Side-chain changes in an antibody Fv designed against a bacterial MerR family transcriptional regulator

The site on this regulator poses a problem of mixed chemistry. Its helices and adjoining loops present tyrosines and isoleucines among arginines and acidic residues, so an antibody must cover nonpolar surface while accommodating charges of both signs. All structures and binding effects described here are computed rather than measured, and they may be mistaken.

Target sequence: MNIKEVSDVTGLSADTIRYYERIGLIPKIARKSSGVRNFSESDVAILEFIRCFRSAGMSIERLIEYMGLVQAGDSTVEARIDLLKEEQEELRSRLSEIQQALDRLDYKIENYQTILRGAENQLFTDGGSSFKKGRG

Starting Fv: VH: QVQLQQSGPELEKPGASVKISCKASGYTNKFSDMNWVKQSHGKSLEWIGLIETFFGTTSYNQKFRGKATLTVDKSSSTAYMDLLSLTSEDSAVYFCARHDIFSTSKFYWGSGTPVTVSS VL: DIELTQSPAIMSASPGEKVTMTCSASSSVEDIHWYQQKSGTSPKRWIYDTSNLASGVPGRFSGSGSGNSYSLTISSVEAEDDATYYCQQTEDDQYTFGSGTKVEIK

Predicted starting complex, target first:
Amino acid sequence: MNIKEVSDVTGLSADTIRYYERIGLIPKIARKSSGVRNFSESDVAILEFIRCFRSAGMSIERLIEYMGLVQAGDSTVEARIDLLKEEQEELRSRLSEIQQALDRLDYKIENYQTILRGAENQLFTDGGSSFKKGRG
Amino acid sequence: QVQLQQSGPELEKPGASVKISCKASGYTNKFSDMNWVKQSHGKSLEWIGLIETFFGTTSYNQKFRGKATLTVDKSSSTAYMDLLSLTSEDSAVYFCARHDIFSTSKFYWGSGTPVTVSS
Amino acid sequence: DIELTQSPAIMSASPGEKVTMTCSASSSVEDIHWYQQKSGTSPKRWIYDTSNLASGVPGRFSGSGSGNSYSLTISSVEAEDDATYYCQQTEDDQYTFGSGTKVEIK
């Protein structure tokens, strides 16, 4: 497959794919005699794998480390699991922070509506009071 | 909007060295390629090389290996090009050009740094 | 290295004329990028990935091609199109520019 076909299949831009090759996130891609990149099925699978982990929030730095361990063979399986557990813990921590921010916002929205509506109801039930202030 | 501010004009003698800077300001993508391009008076554009700004990975035009050295200082968002052993053939305007990889494929050019080599 | 040969080197056109310039690659490439450079200024990315207009580029510009042969067309030239246009390939690790086509509007 050429880079345009791979871009369509993976959803990664051609610039992104070339960049991943340049920084060593993926192995060098074979070239046809013409000089054009010729992606194998395994190359496409690697790119789809990377896309999935990037969408889950894994940093490029960590993916380079992970891919290096994969290429080193079966002796690194435990190290790979440890790295993924570190990413999982970081992701759980970010989720907790986002949840706390959401909870604070929910509280402000609930209290804003209650406080404002309470003041509005008090203003209309105390119609003479607001008229007294406006006359003053 | 990204702006690339290049260092000012250089006047040098043969055999000297010069260091040209290119500082990025405004919103910048963390992952970008900083290209360097030579343009001799009245002539075409010639690609010197690039440096990836986060990892520092470089790629050089073979013609410029040993002539140009590319570095980046992430803390100041500044890329540098060192030109060594200057000759009259090195007299040109040198541009930096930044390619942001993951955003809208934005490509930005500096205003150029004239280098004049004369005896 | 992939050499890019641009033709013609210089052309003249009157406002309203259609102009086409070519960029030939010594080896097949997937895409060509185009840059516009007006006298005394920095180049600007004009067309990327063969046919995509960069932001702010007028619709009278178009790019096409595949393999070894690419072109930039201006459907109806205007005075502001007076510039030199360069093609570029980024397929291999040795990026190259074409020699340029200077368009002079009369």

Residues are numbered sequentially along each chain, not by an antibody convention. Each mutant is compared with the parent sequence, meaning the best design up to that point, which is initially the starting Fv.

Mutant 1. Heavy-chain I101F leaves predicted affinity essentially unchanged. In CDR-H3, the isoleucine rests against target Y19, and the larger phenylalanine also reaches target D15. Light-chain R45 gains a salt bridge to target D15, while heavy-chain F55 loses its packing against target I60 and E61. These and other shifts may offset one another. The parent sequence is retained.

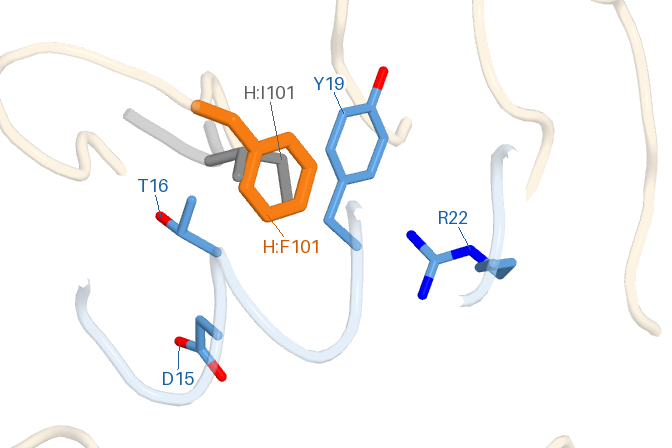
Heavy-chain I101F with target D15, T16, Y19 and R22, showing the old side chain in gray, the new one in orange and target residues in blue. Throughout, dashed lines are the polar contacts of just the one model drawn; the text counts only contacts that most of the models share.

Mutant 2. With heavy-chain F102I, predicted affinity stays about the same. The CDR-H3 phenylalanine lies against target T16, Y19, Y20 and I60, and isoleucine keeps all of these but T16. Elsewhere, light-chain R45 again pairs with target D15, and light-chain E91 loses its backbone hydrogen bonds to target R31 and R37. A bulky aliphatic group appears to serve as well as a ring in this largely nonpolar patch. The change is not kept.

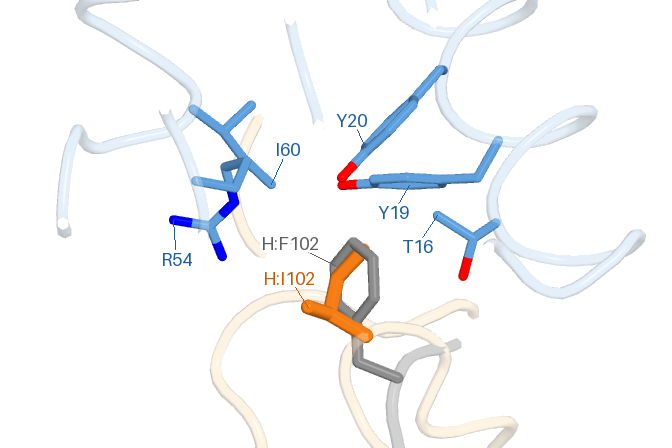
Heavy-chain F102I with target T16, Y19, Y20, R54 and I60.

Mutant 3. Light-chain D49E has no appreciable effect on predicted affinity. This CDR-L2 aspartate sits close to target D15, a like charge, and so does the glutamate. Lengthening the side chain presumably leaves any repulsion in place, and the parent sequence stands.

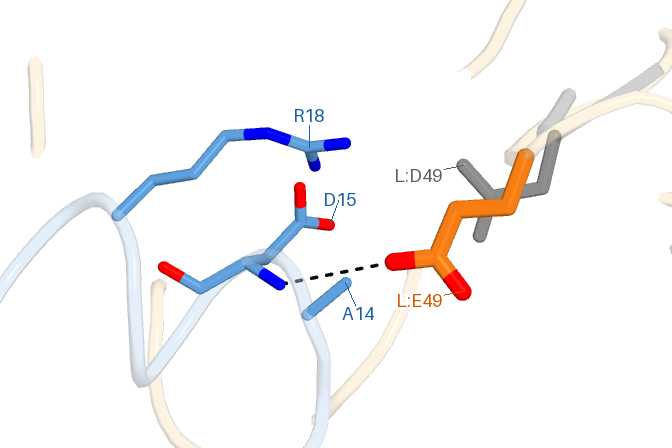
Light-chain D49E with target A14, D15 and R18.

Mutant 4. Predicted affinity decreases with heavy-chain K30I. In the parent sequence, this CDR-H1 lysine forms a salt bridge with target E61, which isoleucine cannot do. Loss of that pairing is a plausible cause, but the mutant cannot be placed reliably on the target, so its contacts are unknown. The lysine stays.

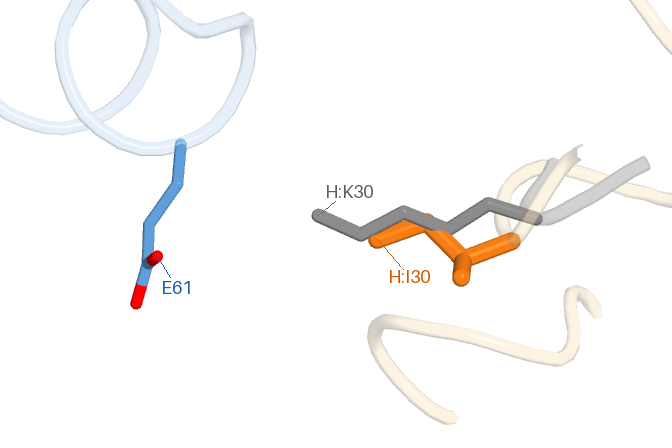
Heavy-chain K30I with target E61.

Mutant 5. Heavy-chain F31W/I101M together with light-chain D31W/D49Q decreases predicted affinity. Beforehand, heavy-chain F31 contacts target Y19 and I60, heavy-chain I101 contacts target Y19, and light-chain D31 forms a salt bridge with target K4. The tryptophans add bulk, and the light-chain one removes the charge needed for that bridge. Any benefit from neutralizing light-chain D49 beside target D15 is hidden. With no dependable model of the complex, no single change can be blamed, and all are discarded.

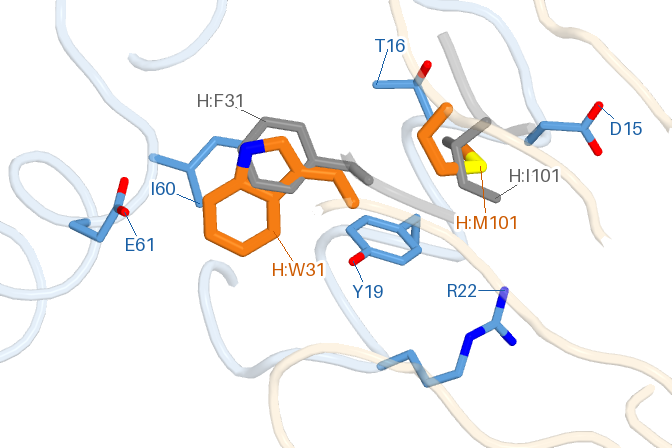
Heavy-chain F31W/I101M with target D15, T16, Y19, R22, I60 and E61.

Mutant 6. Light-chain D92Y leaves predicted affinity level. Aspartate and tyrosine alike only graze target R31 from this CDR-L3 position, which may explain why such different side chains are tolerated. The neighboring light-chain D93 loses its salt bridge to target K28 with no evident net cost. The parent sequence is unchanged.

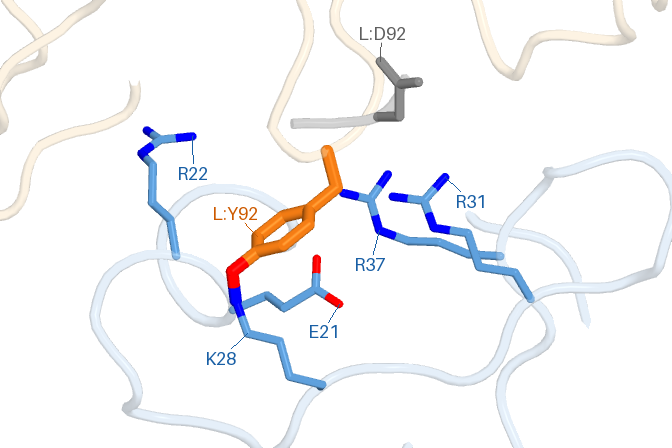
Light-chain D92Y with target E21, R22, K28, R31 and R37.

Mutant 7. Combining heavy-chain E52N/I101P with light-chain D31S/Q94S causes a large decrease in predicted affinity. In the parent sequence, heavy-chain E52 of CDR-H2 hydrogen-bonds to target Y19 and packs against both it and target I23. The shorter asparagine may not reach as far, proline may distort CDR-H3, and serine cannot replace the salt bridge from light-chain D31 to target K4. Light-chain Q94 has no stable contact to lose. The mutant's placement is uncertain, so these remain conjectures, and none of the changes is kept.

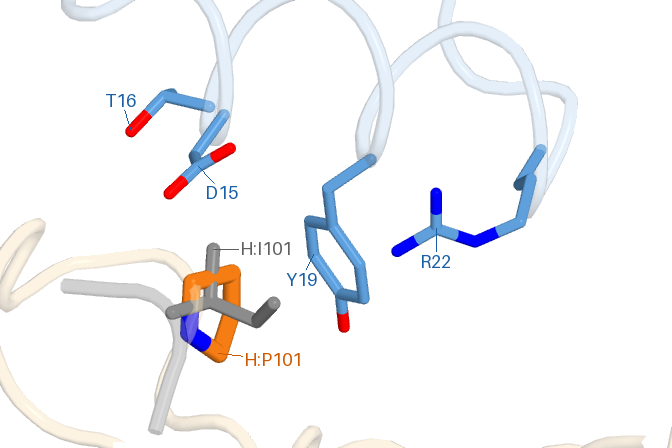
Heavy-chain I101P with target D15, T16, Y19 and R22.

Mutant 8. Heavy-chain D33E increases predicted affinity. The CDR-H1 aspartate already forms a salt bridge with target R22. Glutamate preserves it and also packs against target Y19 and R22, suggesting that the extra methylene improves the fit while keeping the charge. The gain comes despite loss of the bridge between light-chain D93 and target K28. This mutant becomes the parent sequence.

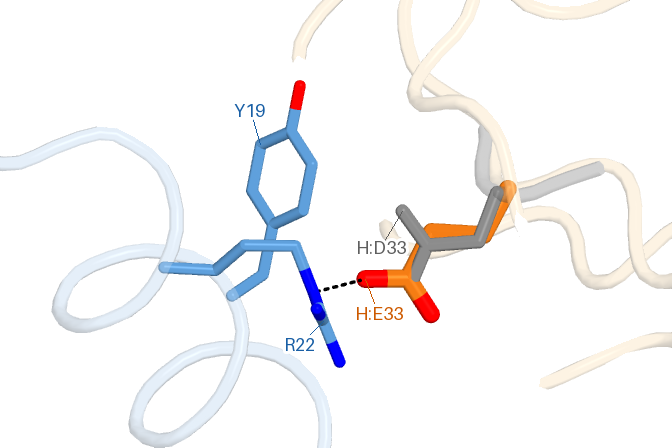
Heavy-chain D33E with target Y19 and R22.

Mutant 9. Heavy-chain I101F, now alongside heavy-chain E33, makes little difference to predicted affinity. The ring again adds contact with target D15 to the packing on target Y19, this time without shifts elsewhere. Touching an aspartate with a nonpolar ring seems to be worth little by itself, and isoleucine is retained.

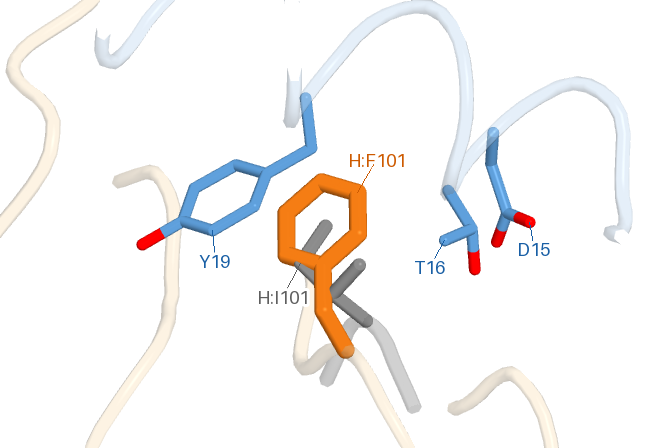
Heavy-chain I101F with target D15, T16 and Y19.

Mutant 10. For heavy-chain F31L/F54V/F55H/F102V, predicted affinity decreases sharply. These phenylalanines span the heavy-chain CDRs and together cover target T16, Y19, Y20, I23, I60, E61 and I64. Every replacement is smaller, and histidine is also more polar, so collective loss of nonpolar packing is a likely explanation. No trustworthy binding arrangement emerges to confirm this or to single out a position. The parent sequence stands.

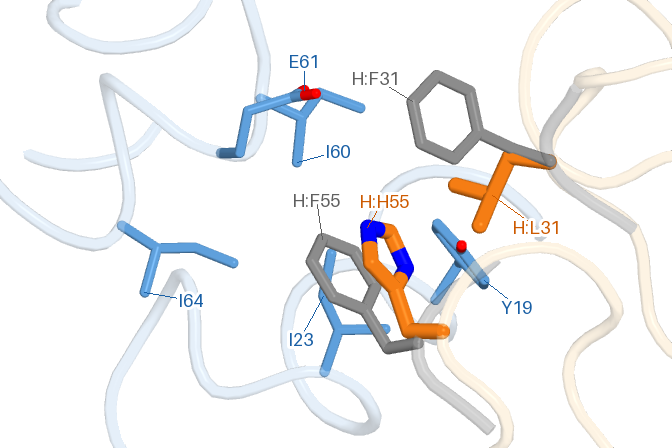
Heavy-chain F31L/F55H, with the mutant superimposed on the parent's pose, near target Y19, I23, I60, E61 and I64.

Mutant 11. Predicted affinity increases with light-chain E91S. In the current parent sequence, this CDR-L3 glutamate engages target R31 through a salt bridge and a backbone hydrogen bond. Serine gives up the bridge but makes backbone hydrogen bonds to both target R31 and R37. Light-chain E30 also gains packing against target R37 and a hydrogen bond to its backbone. The smaller side chain may let the light chain settle more closely against this target loop. The change is carried forward.

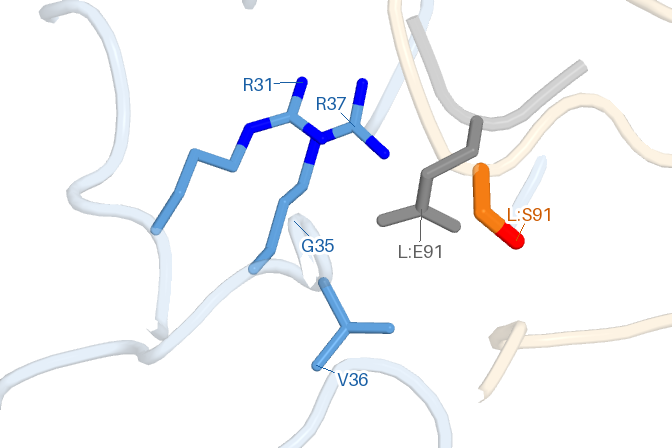
Light-chain E91S with target R31, G35, V36 and R37.

Mutant 12. Heavy-chain K30I, introduced into the updated parent sequence, decreases predicted affinity. The lysine bridges to target E61, whereas isoleucine makes no persistent contact with the target. This supports the reading of mutant 4, that a charge pair is lost with nothing to replace it. The lysine is kept.

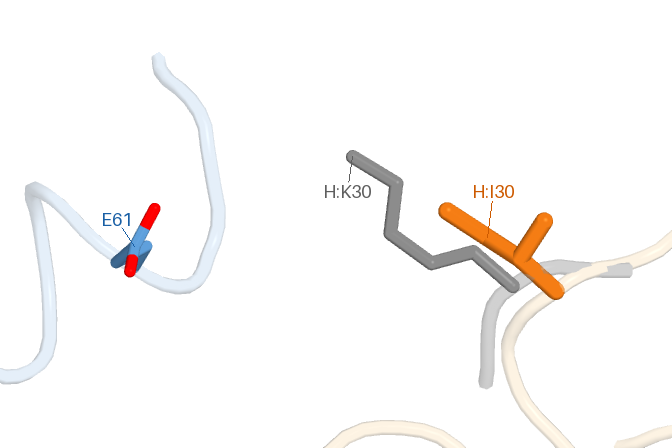
Heavy-chain K30I with target E61.

Mutant 13. With light-chain Y95W, predicted affinity holds about steady. The CDR-L3 tyrosine hydrogen-bonds to target R22, while tryptophan only brushes it. The contacts do not explain why this loss goes unpenalized, though heavy-chain E33 already supplies a charged partner for that arginine. The change is not adopted.

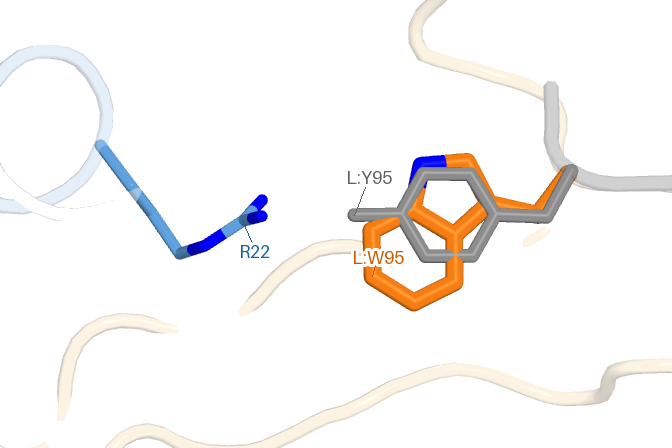
Light-chain Y95W with target R22.

Mutant 14. Heavy-chain F31E/F55L/I101F with light-chain Y95W increases predicted affinity. Heavy-chain E31 keeps the phenylalanine's contacts with target Y19 and I60 and adds packing and a salt bridge with target R54. Heavy-chain L55 retains target I23 and gains E61 but leaves I60 and I64. Heavy-chain F101 again reaches target D15, and light-chain W95 packs against target R22 in place of the tyrosine's hydrogen bond.

Nearby, heavy-chain F102 gains packing on target L12 and R54 and a backbone hydrogen bond to target T16. Lost are the bridge from heavy-chain K30 to target E61, the packing of heavy-chain E33 on target R22, and the hydrogen bond from heavy-chain H99 to target D15. Because heavy-chain I101F and light-chain Y95W are each neutral alone, the new pairing with target R54 is an attractive explanation, but no mutant isolates it. All four changes are kept.

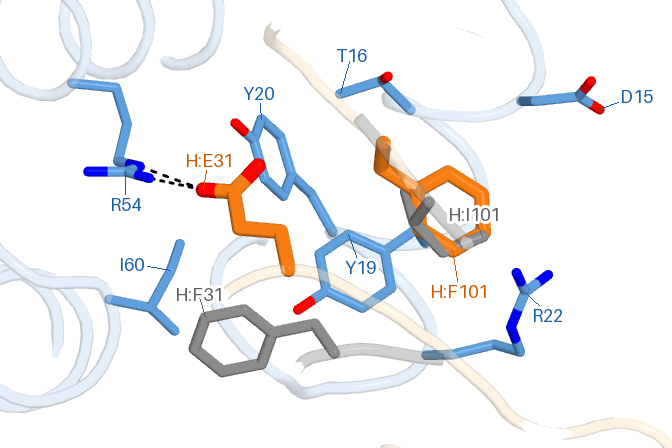
Heavy-chain F31E/I101F with target D15, T16, Y19, Y20, R22, R54 and I60.

Mutant 14 is the best design overall, carrying heavy-chain F31E/D33E/F55L/I101F and light-chain E91S/Y95W. Its predicted affinity is far higher than that of the starting Fv, and its interface is modelled with confidence.

Final Fv: VH: QVQLQQSGPELEKPGASVKISCKASGYTNKESEMNWVKQSHGKSLEWIGLIETFLGTTSYNQKFRGKATLTVDKSSSTAYMDLLSLTSEDSAVYFCARHDFFSTSKFYWGSGTPVTVSS VL: DIELTQSPAIMSASPGEKVTMTCSASSSVEDIHWYQQKSGTSPKRWIYDTSNLASGVPGRFSGSGSGNSYSLTISSVEAEDDATYYCQQTSDDQWTFGSGTKVEIK

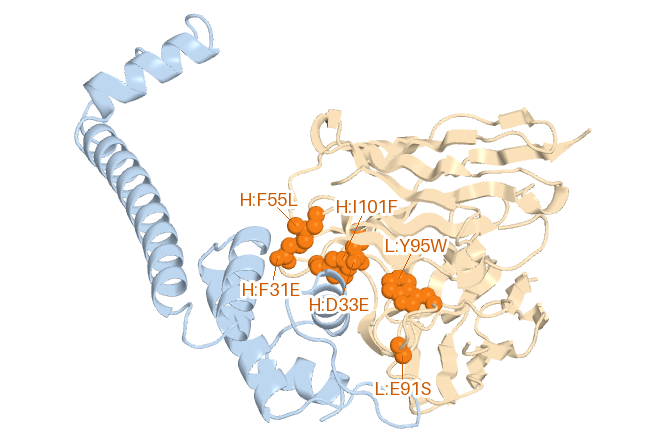
The whole final complex, with the target in pale blue, the Fv in pale orange and side chains that differ from the start as orange spheres.

For this target, the predictions favor a binder that surrounds target Y19 and meets nearby arginines with acidic side chains long enough to pack as well as pair. Heavy-chain E33 does this at target Y19 and R22, and heavy-chain E31 at target Y19 and R54, although only the former is tested alone. Heavy-chain E52 supplies a hydrogen bond to target Y19. Heavy-chain positions 54, 55, 101 and 102 provide bulky nonpolar cover, which need not be aromatic throughout. In the light chain, the predictions favor serine at position 91, whose backbone engages target R31 and R37, and the final model pairs E30 with target R18 and R37 and D31 with target R18. Light-chain positions 92 and 95 tolerate the aromatic replacements tried.

The predictions argue against shrinking the heavy-chain phenylalanines all at once, or altering heavy-chain E52, heavy-chain I101 and light-chain D31 together as in mutant 7. They also disfavor isoleucine in place of heavy-chain K30 where that lysine pairs with target E61. A salt bridge need not be preserved at all costs, however, since predicted affinity can increase when one is traded for other contacts.